# Mutating a minibinder against a ketosteroid isomerase-related protein

The target was a ketosteroid isomerase-related protein from Rhodoblastus.

Target sequence: MDYFWMGRDDYMAICRDIYAQRARGDLETGLALFHENATYRLLGSRAIIPAAGLRVGKQEIREAWKAFDVDFEIVAFEVDDFAADVPRISYMSWHMTLRNRGTGALADIEGVDSIKWEDRKIVEWTRYFDTALVAALGQSDGHSEP

Starting minibinder: SDEDREIAKKLYRGLRRRADRDGNSEEDYELLSRVRVSFFNGPTAAEILQLFREALSDDEIEALLAESE

The two are predicted to dock like this:
Amino acid sequence: MDYFWMGRDDYMAICRDIYAQRARGDLETGLALFHENATYRLLGSRAIIPAAGLRVGKQEIREAWKAFDVDFEIVAFEVDDFAADVPRISYMSWHMTLRNRGTGALADIEGVDSIKWEDRKIVEWTRYFDTALVAALGQSDGHSEP
Amino acid sequence: SDEDREIAKKLYRGLRRRADRDGNSEEDYELLSRVRVSFFNGPTAAEILQLFREALSDDEIEALLAESE
Repeated sequence: MDYFWMGRDDYMAICRDIYAQRARGDLETGLALFHENATYRLLGSRAIIPAAGLRVGKQEIREAWKAFDVDFEIVAFEVDDFAADVPRISYMSWHMTLRNRGTGALADIEGVDSIKWEDRKIVEWTRYFDTALVAALGQSDGHSEP
Repeated sequence: SDEDREIAKKLYRGLRRRADRDGNSEEDYELLSRVRVSFFNGPTAAEILQLFREALSDDEIEALLAESE
């Protein structure tokens, strides 16, 4: 059994589309690509970013994605570069614009995702990004008051 | 089957070539996305062919097969 004929560009498209789907409120199409016991981790300190840390299994991942989306909107997402050792692992660099839904404040952030695959399913997704910028966005009052 | 797998591969390749040439029409992009999602959920080649048959007329299928390598 092989990966059928899907290569680097197809892996890039499926990963990019998870963010696009999520940005428009579709969490389930992307979650279906994860193994039931897959891990998801936002790297960083929970003292700075409450969303940081390890989640295990689709239910925990769903809850983490929902919680983030309550506070933040993904306004734009672009893949900058993609490298893969198909089908085992992918690395995706990206940039995005986030909006704090409560304040309207915007931030442009960038990061890298490490994505591990088994049997065409995601078994591990780790995100690395500027947690200081996202933490500041969560505390921003729009610069209107100190 | 092996035959189903080769037909599905040709259809996907043809669709991708057409989308690249024509600037990725919304319909072609959506079908490409659906096929990718289906593939990564682990279906058989026959299930992927059924997805194409549900989305495309027989004439469109023949055109994509001609488009493929």

Every structure and binding outcome here came from prediction, and none from measurement.

## Round 1: Tyr12Lys, Arg36Lys and Phe40Tyr

Predicted affinity for the target after Tyr12Lys, Arg36Lys and Phe40Tyr was reduced, so the starting sequence remained the working design. The variant could not be placed reliably on the target. Originally, the binder's Tyr12 lay against the target's Trp5 and Met6 and hydrogen-bonded to its Asp10, which also formed a salt bridge with binder Arg36. Binder Phe40 nestled among target Tyr11, Ile14, Trp117 and Arg120. Losing a ring, exchanging a guanidinium for an amine or pushing a hydroxyl into a largely nonpolar site could each have been costly.

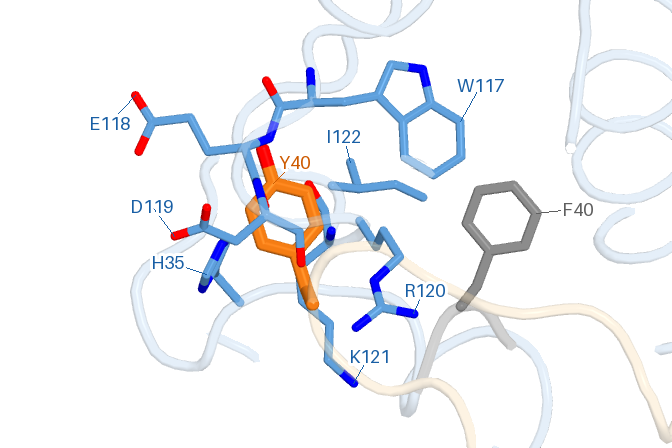
Phe40Tyr overlaid on the earlier pose near target Trp117, Arg120 and Lys121, with the old side chain gray, the new one orange and target residues blue. Here and below, any dashes link polar atoms that lie close in one sampled model; a bond that most other predictions lack is treated as absent in the text.

## Round 2: Tyr29Phe and Phe39Glu

Once Tyr29Phe and Phe39Glu were introduced, the modelled interaction weakened, and both were dropped. No dependable binding arrangement emerged. The first mutation removed the hydroxyl suited to the binder's hydrogen bond with target Asp17. The second put a carboxylate in place of a ring that had rested against target Tyr3, Met6 and Arg120. A nearby arginine might seem to invite an acid, but this site probably needed a broad nonpolar surface.

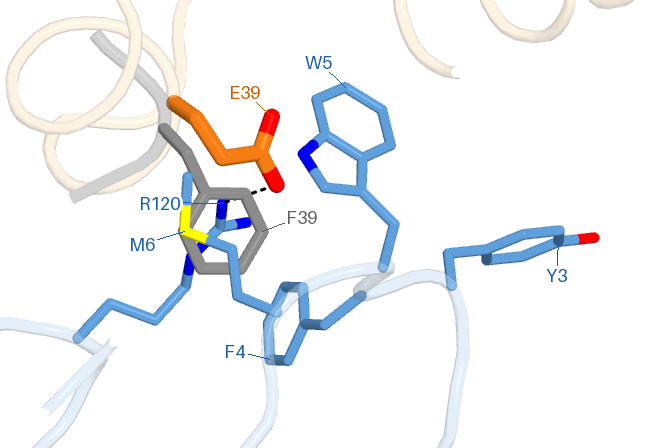
Phe39Glu beside target Tyr3, Trp5, Met6 and Arg120.

## Round 3: Arg5Glu and Ser33Arg

With Arg5Glu and Ser33Arg in place, binding was predicted to improve, and this variant became the working design. In the binder's first helix, Glu5 leaned against target Trp5, whereas arginine had found no lasting partner. In the second helix, Ser33 had grazed target Asp17 and Gln21, but Arg33 made no persistent contact.

Elsewhere, binder Arg36 reached target Ile14 and no longer sat close to the like-charged target Arg16. Binder Phe40 gained target Met6, while binder Phe39 lost target Tyr3. The benefit may have come from this resettling, though neither mutation could be credited alone.

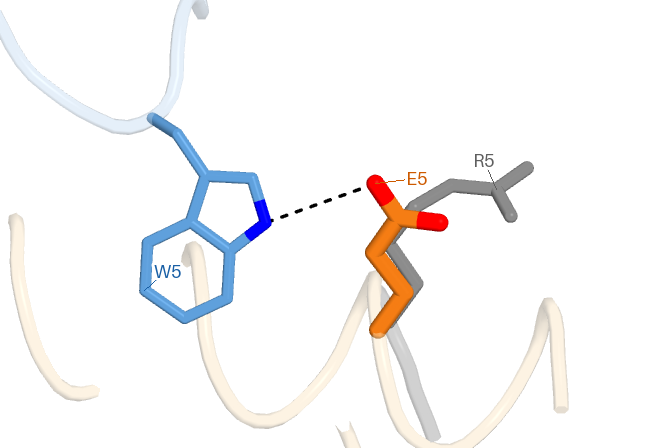
Arg5Glu beside target Trp5, with the old binder overlaid on the new pose.

## Round 4: Glu6Arg, Lys9Arg and Asn41Ala

Computed affinity after Glu6Arg, Lys9Arg and Asn41Ala fell, and the working design stayed as it was. Binder position 6 had no regular partner before or after, and Arg9 lay against target Trp5 as lysine had. At the end of the second helix, Asn41 had by now only brushed target Ala32, Leu33 and Lys121; alanine made a backbone hydrogen bond to Lys121. These contacts did not explain the decline.

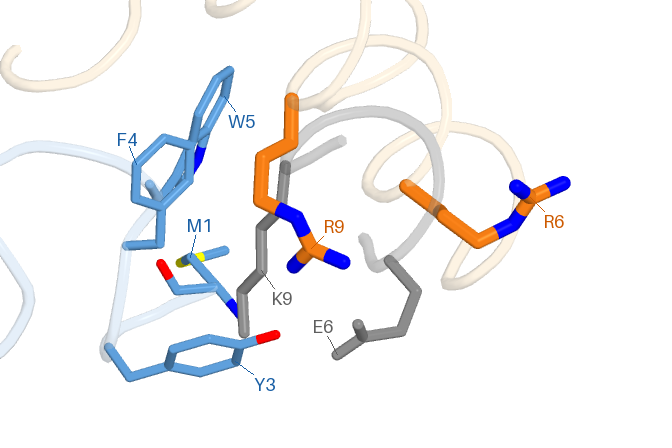
Lys9Arg and Glu6Arg with target Tyr3, Phe4 and Trp5.

## Round 5: Val35Ala, Arg36Ile and Phe39Trp

When Val35Ala, Arg36Ile and Phe39Trp were made, the predicted interaction weakened and the binder's position became uncertain. The set was discarded. Binder Val35 had only skimmed target Trp5 and Met6, but Arg36 had stretched across target Met6, Ala13 and Ile14 while pairing with Asp10. Isoleucine could supply nonpolar surface without that reach or charge. Tryptophan may also have been too bulky for the space that binder Phe39 filled between target Trp5, Met6 and Arg120.

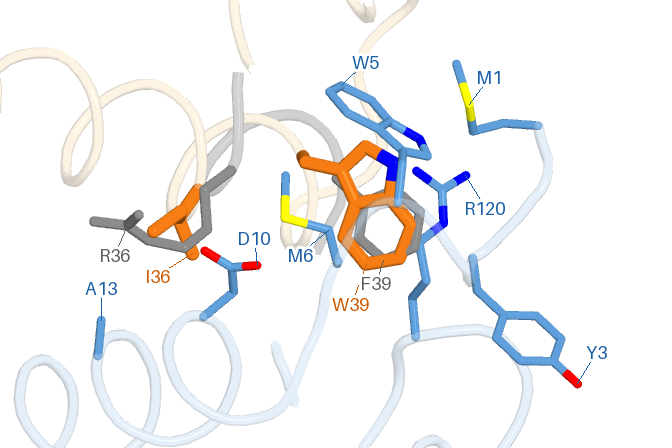
Phe39Trp and Arg36Ile near target Trp5, Met6, Asp10 and Arg120.

## Round 6: Glu5Ile, Ala8Tyr and Gly42Tyr

Given Glu5Ile, Ala8Tyr and Gly42Tyr, binding was expected to be compromised, and none was kept. The model offered no trustworthy complex. Binder Glu5 had rested on target Trp5, with Ala8 just touching the same residue, while Gly42, in the loop after the second helix, had grazed target Arg120. Light contact need not mean spare room: the tyrosines may have crowded the target, and losing glycine may have strained the loop.

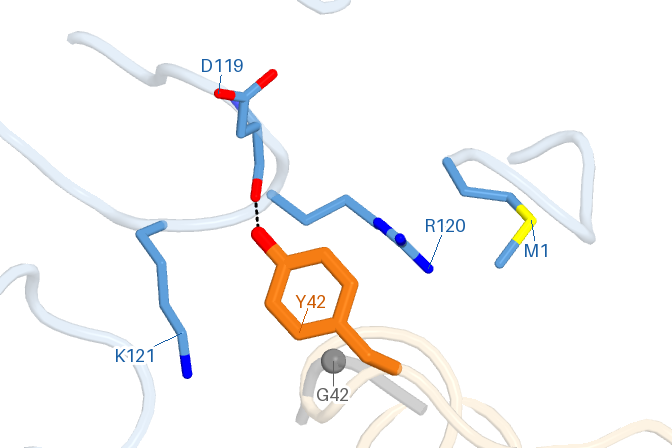
Gly42Tyr near target Asp119, Arg120 and Lys121.

## Round 7: Glu5Gln, Lys9Leu and Phe39His

Predicted affinity after Glu5Gln, Lys9Leu and Phe39His was lower, leaving the working design unchanged. All three original binder residues had touched target Trp5, and the variant had no well-defined placement. Histidine retained a ring at position 39, but a smaller, more polar one that probably suited target Met6 less well. Leucine also gave up the charge of Lys9, a kind of group that can interact favorably with a tryptophan ring.

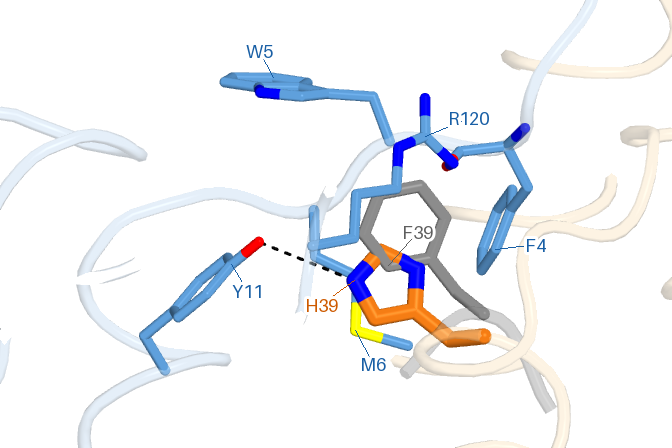
Phe39His with target Trp5, Met6, Tyr11 and Arg120.

## Round 8: Lys9Arg and Asn41Ala

Once Lys9Arg and Asn41Ala were introduced on their own, the computed interaction again weakened, and the pair was set aside. Glu6Arg had therefore not been necessary for the loss in round 4. As before, binder Arg9 kept the contact with target Trp5, and Ala41 bonded through its backbone to target Lys121. Binder Val37 gained target Ile14, but Ile48, in the binder's third helix, lost target Trp5. The extra hydrogen bond apparently did not compensate for a shifted fit.

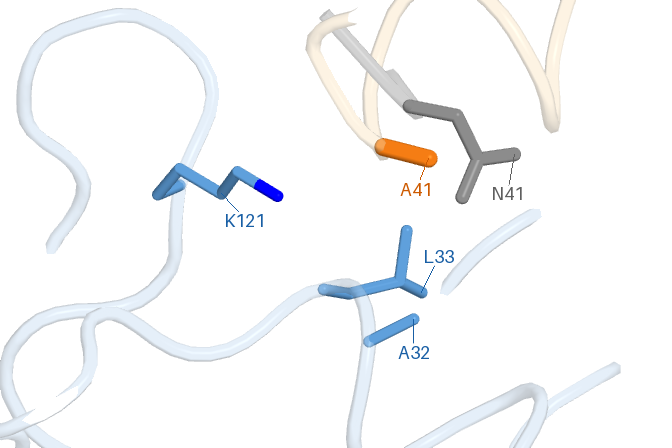
Asn41Ala beside target Ala32, Leu33 and Lys121.

## Round 9: Lys9Arg, Lys10Leu and Pro43Leu

With Lys9Arg, Lys10Leu and Pro43Leu, predicted binding improved greatly, and all three entered the working design. Binder Arg9 again lay on target Trp5, and position 10 had no consistent target contact as either residue. The clearest change was in the binder's loop, where Pro43 had only glanced off target Arg120 and Leu43 formed a backbone hydrogen bond with it.

Proline lacks an amide hydrogen and restricts the backbone, so replacing it may have let the loop engage, although no variant isolated this effect. Lys9Arg had now appeared in both gains and losses, leaving its own contribution unresolved.

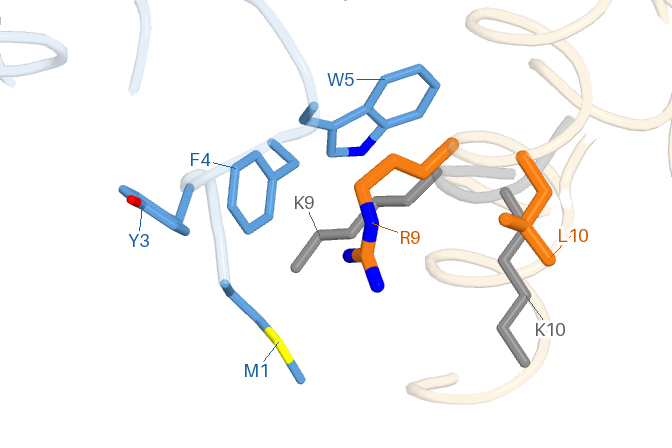
Lys9Arg and Lys10Leu with target Tyr3, Phe4 and Trp5.

## Round 10: Glu5Asp, Val35Glu and Phe40Glu

Modelled affinity after Glu5Asp, Val35Glu and Phe40Glu dropped sharply, and the variant, which had no credible docked arrangement, was rejected. Binder Glu5 had been only marginally in touch with target Trp5. Val35, however, now sat against that residue, and Phe40 against target Met6, Tyr11, Ile14 and Trp117. Carboxylates pay heavily for leaving water, and these mostly nonpolar surroundings probably offered little in return.

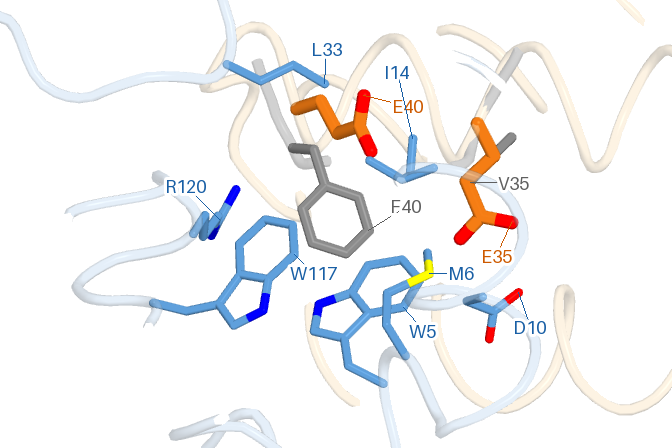
Phe40Glu and Val35Glu overlaid on the earlier pose near target Trp5, Met6, Ile14 and Trp117.

## Round 11: Arg36Gln, Val37Pro and Phe40Trp

When Arg36Gln, Val37Pro and Phe40Trp were made, the predicted interaction weakened severely, and they went no further. The complex could not be modelled with confidence. Glutamine could not reproduce the salt bridge to target Asp10. Binder Val37 had only brushed target Ile14, but proline there risked distorting the helix that carried the central contacts. Tryptophan may in turn have overfilled the site of binder Phe40.

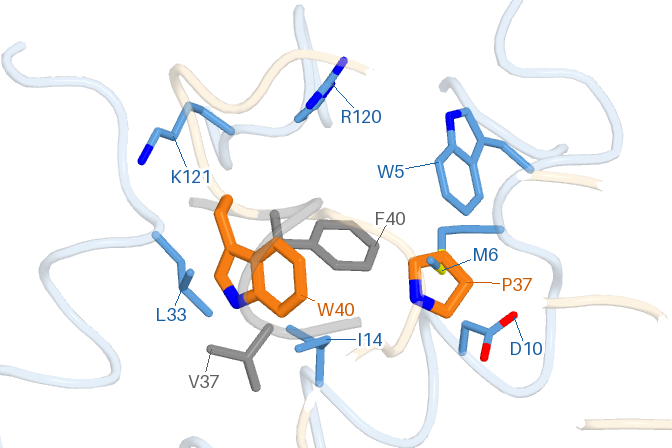
Phe40Trp and Val37Pro overlaid on the earlier pose near target Met6, Ile14, Leu33 and Arg120.

## Round 12: Ala8Val, Tyr12Arg and Phe39Gln

Given Ala8Val, Tyr12Arg and Phe39Gln, binding was expected to suffer badly, so the working design was retained. No convincing placement was found. Binder Ala8 now fitted against target Trp5, where a branched valine may have been too large. The other mutations removed two rings that had lain against target Trp5 and Met6. Arginine at position 12 could in principle pair with target Asp10, but, like lysine in round 1, it could not offer tyrosine's aromatic face.

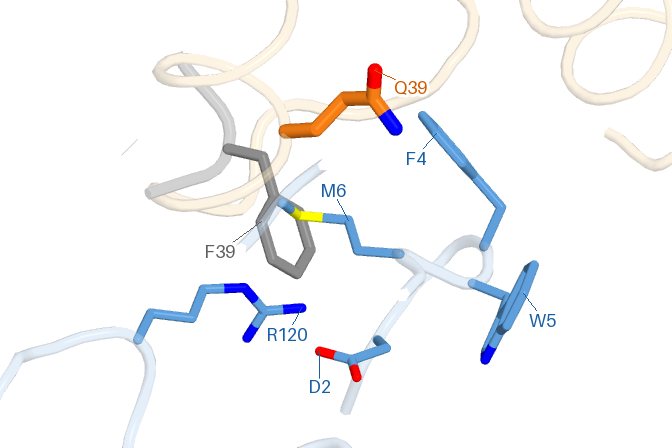
Phe39Gln near target Phe4, Trp5, Met6 and Arg120.

## Round 13: Ala8Tyr, Val35Tyr and Arg36Phe

Computed affinity after Ala8Tyr, Val35Tyr and Arg36Phe was much reduced, and the set was abandoned. The binder's location on the target was left unresolved. Two large rings had replaced compact side chains bordering target Trp5, which plausibly crowded it. Phenylalanine at binder position 36 might have covered target Ala13 and Ile14, but it had no charge to offer target Asp10.

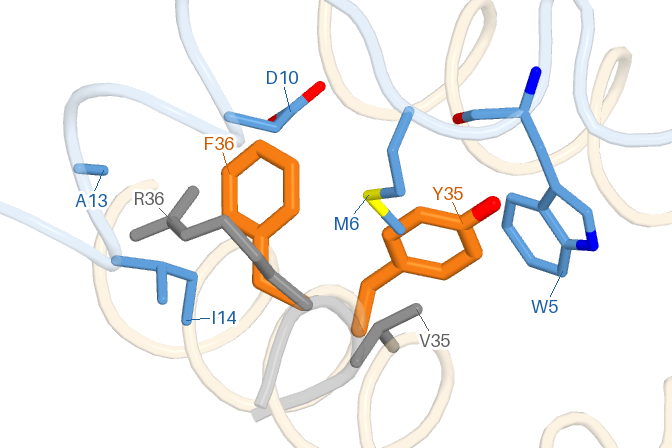
Arg36Phe and Val35Tyr overlaid on the earlier pose near target Trp5, Asp10, Ala13 and Ile14.

## Round 14: Ala8Ser, Phe39Tyr and Phe40Leu

Once Ala8Ser, Phe39Tyr and Phe40Leu were introduced, the modelled interaction weakened greatly, and they were not adopted. This variant did yield an interpretable complex. Binder Ser8 and Tyr39 contacted target Phe4 instead of Trp5, with Tyr39 hydrogen-bonding to the Phe4 backbone. Binder Leu40 kept target Met6, Ile14 and Trp117 and added Leu33 and Arg120, but lost Tyr11. Binder Asn41 gained a hydrogen bond to target Lys121.

Meanwhile, binder Tyr12 lost target Met6, and binder Arg36 lost both target Ala13 and its salt bridge with Asp10. Seemingly conservative mutations had rearranged the interface, and the new contacts were apparently worth less than those they displaced.

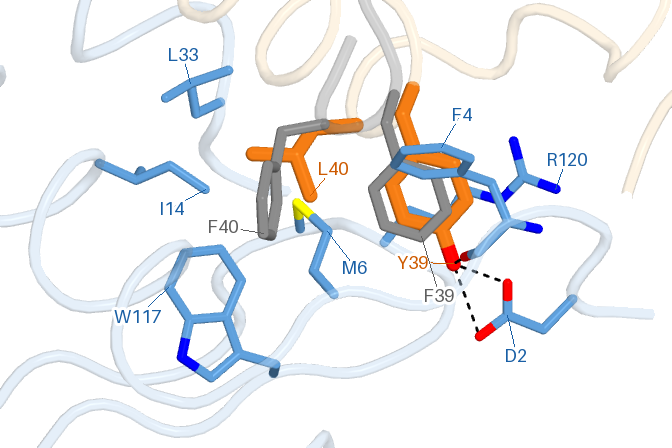
Phe40Leu and Phe39Tyr with target Phe4, Met6, Ile14, Trp117 and Arg120.

## Round 15: Glu5Asn, Val37Leu and Asn41Leu

With Glu5Asn, Val37Leu and Asn41Leu, binding was predicted to strengthen, and the variant became the working design. Each position traded a glancing contact for a fuller one. Binder Asn5 settled against target Tyr3, and Leu37 reached target Thr29. Binder Leu41 covered target Ala32 and Leu33 and made a backbone hydrogen bond to Lys121.

Ala41 had made a backbone bond to the same residue in variants that fared worse, which suggested that leucine's added nonpolar surface mattered. The gain, however, belonged to the three mutations together.

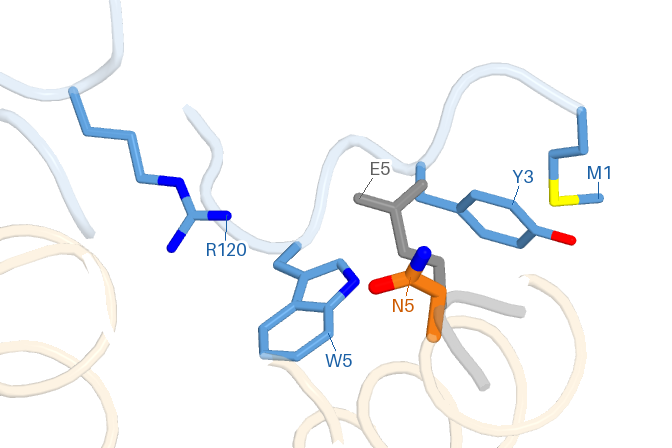
Glu5Asn near target Tyr3 and Trp5.

## Round 16: Phe40Asp, Leu41Gln and Ala45Tyr

Predicted affinity after Phe40Asp, Leu41Gln and Ala45Tyr fell steeply, and none was carried forward. No reliable complex remained. Aspartate and glutamine put polar groups where the binder had covered a nonpolar stretch of the target, including Ile14, Trp117, Ala32 and Leu33, probably at a high cost. Tyrosine also added bulk to the binder's third helix, where Ala45 had just reached target Trp5.

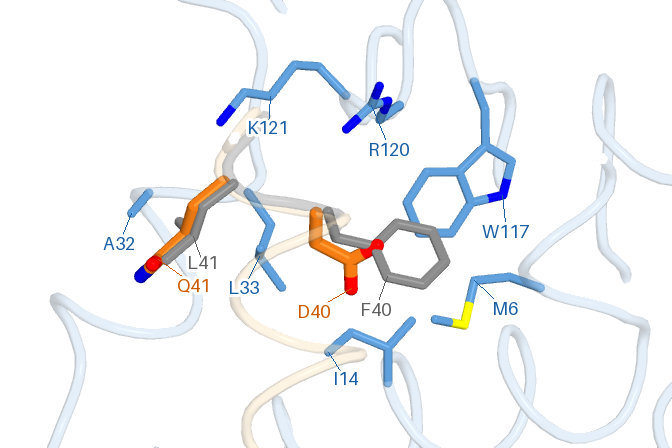
Phe40Asp and Leu41Gln overlaid on the earlier pose near target Ile14, Ala32, Leu33 and Trp117.

## Round 17: Asp2Pro and Ala45Pro

When Asp2Pro and Ala45Pro were made, the computed interaction persisted essentially unaltered, and the working design was kept without them. Binder Asp2 had lightly touched target Tyr3, and Ala45 target Trp5; neither proline held a regular contact. Those touches seemed dispensable. Both positions also lay near the beginnings of helices, where proline is usually easier to accommodate.

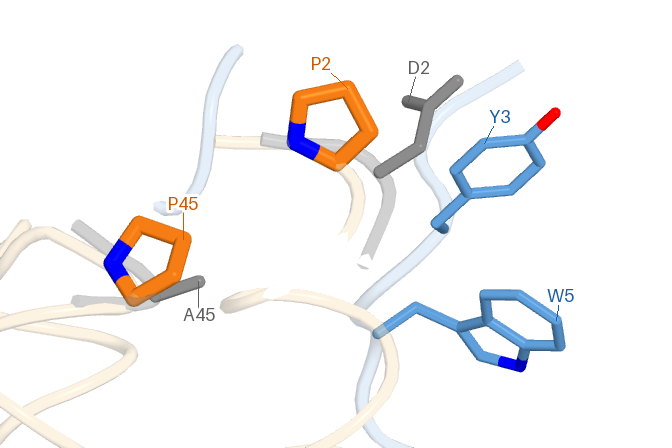
Asp2Pro and Ala45Pro with target Tyr3 and Trp5.

## Round 18: Ala8Pro and Arg36Glu

Given Ala8Pro and Arg36Glu, binding was expected to be heavily compromised, and both were discarded. The variant could not be docked convincingly. In the working design, binder Arg36 formed salt bridges with both Asp10 and Asp17 of the target, so glutamate probably turned attraction into repulsion. Proline at binder position 8, well inside the first helix, may also have disrupted the surface facing target Trp5.

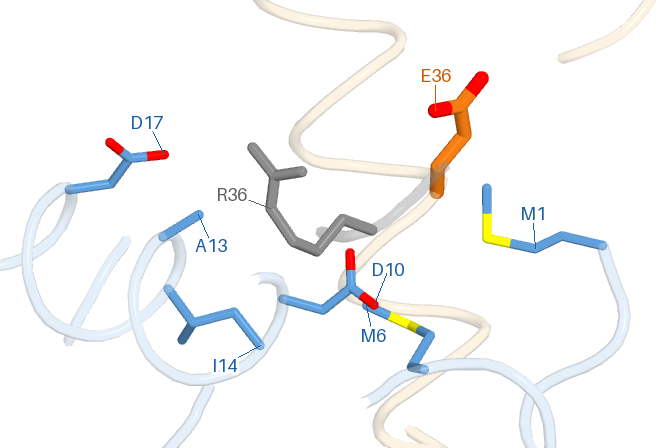
Arg36Glu near target Asp10, Ala13 and Asp17.

## Round 19: Asp2Tyr, Arg36Tyr and Phe39Ile

Modelled affinity after Asp2Tyr, Arg36Tyr and Phe39Ile was far lower, and the working design stood. The binding geometry was again uncertain. Binder Asp2 had made only a slight contact with target Tyr3, so the other mutations were likelier causes. Tyrosine could not replace arginine's charge between the two target aspartates, and branched isoleucine lacked the flat face that binder Phe39 had presented to target Trp5, Met6 and Arg120.

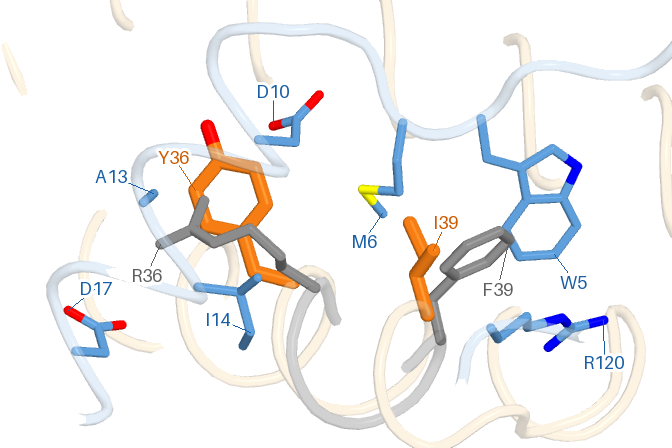
Arg36Tyr and Phe39Ile overlaid on the earlier pose near target Trp5, Asp10, Asp17 and Arg120.

## The resulting design

The best design was that of round 15, with a confidently modelled interface and far better predicted binding than the start. It carried Arg5Asn, Lys9Arg, Lys10Leu, Ser33Arg, Val37Leu, Asn41Leu and Pro43Leu.

Final sequence: SDEDNEIARLLYRGLRRRADRDGNSEEDYELLRRVRLSFFLGLTAAEILQLFREALSDDEIEALLAESE

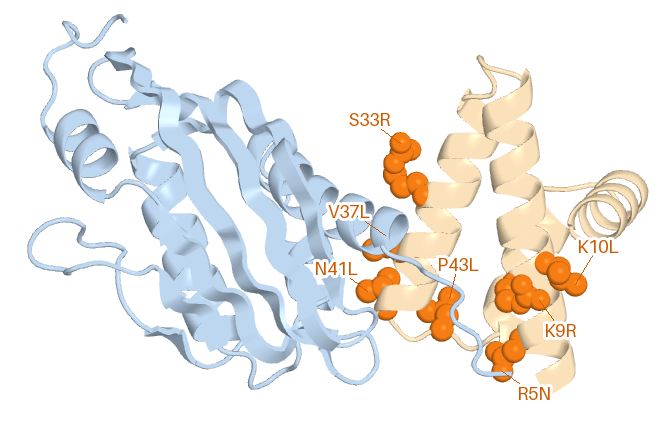
The whole final complex, with the target pale blue, the binder pale orange and side chains that differ from the start shown as orange spheres.

## What the target wanted from a binder

The predictions favored keeping an aromatic and charged core. Binder Phe39 lay against target Trp5, Met6 and Arg120, and binder Phe40 against target Met6, Tyr11, Ile14 and Trp117. Target Asp10 was held by binder Tyr12, Arg16 and Arg36, the last also pairing with target Asp17. Every variant that replaced Tyr12, Arg36, Phe39 or Phe40 fared worse, even with similar side chains, though always alongside other mutations.

Around this core, the predictions favored a small residue at binder position 8, with Arg9 and Ile48 also bordering target Trp5, and Asn5 meeting target Tyr3. Gains accompanied leucines at binder positions 37 and 41, covering target Thr29, Ala32 and Leu33, and a loop able to bond through its backbone at position 43 to target Arg120.

They disfavored acids at binder positions 36, 39 and 40, bulky rings at 8 and 35, and proline in the middle of a contacting helix. New contacts appeared to help when they extended the core interface without displacing it.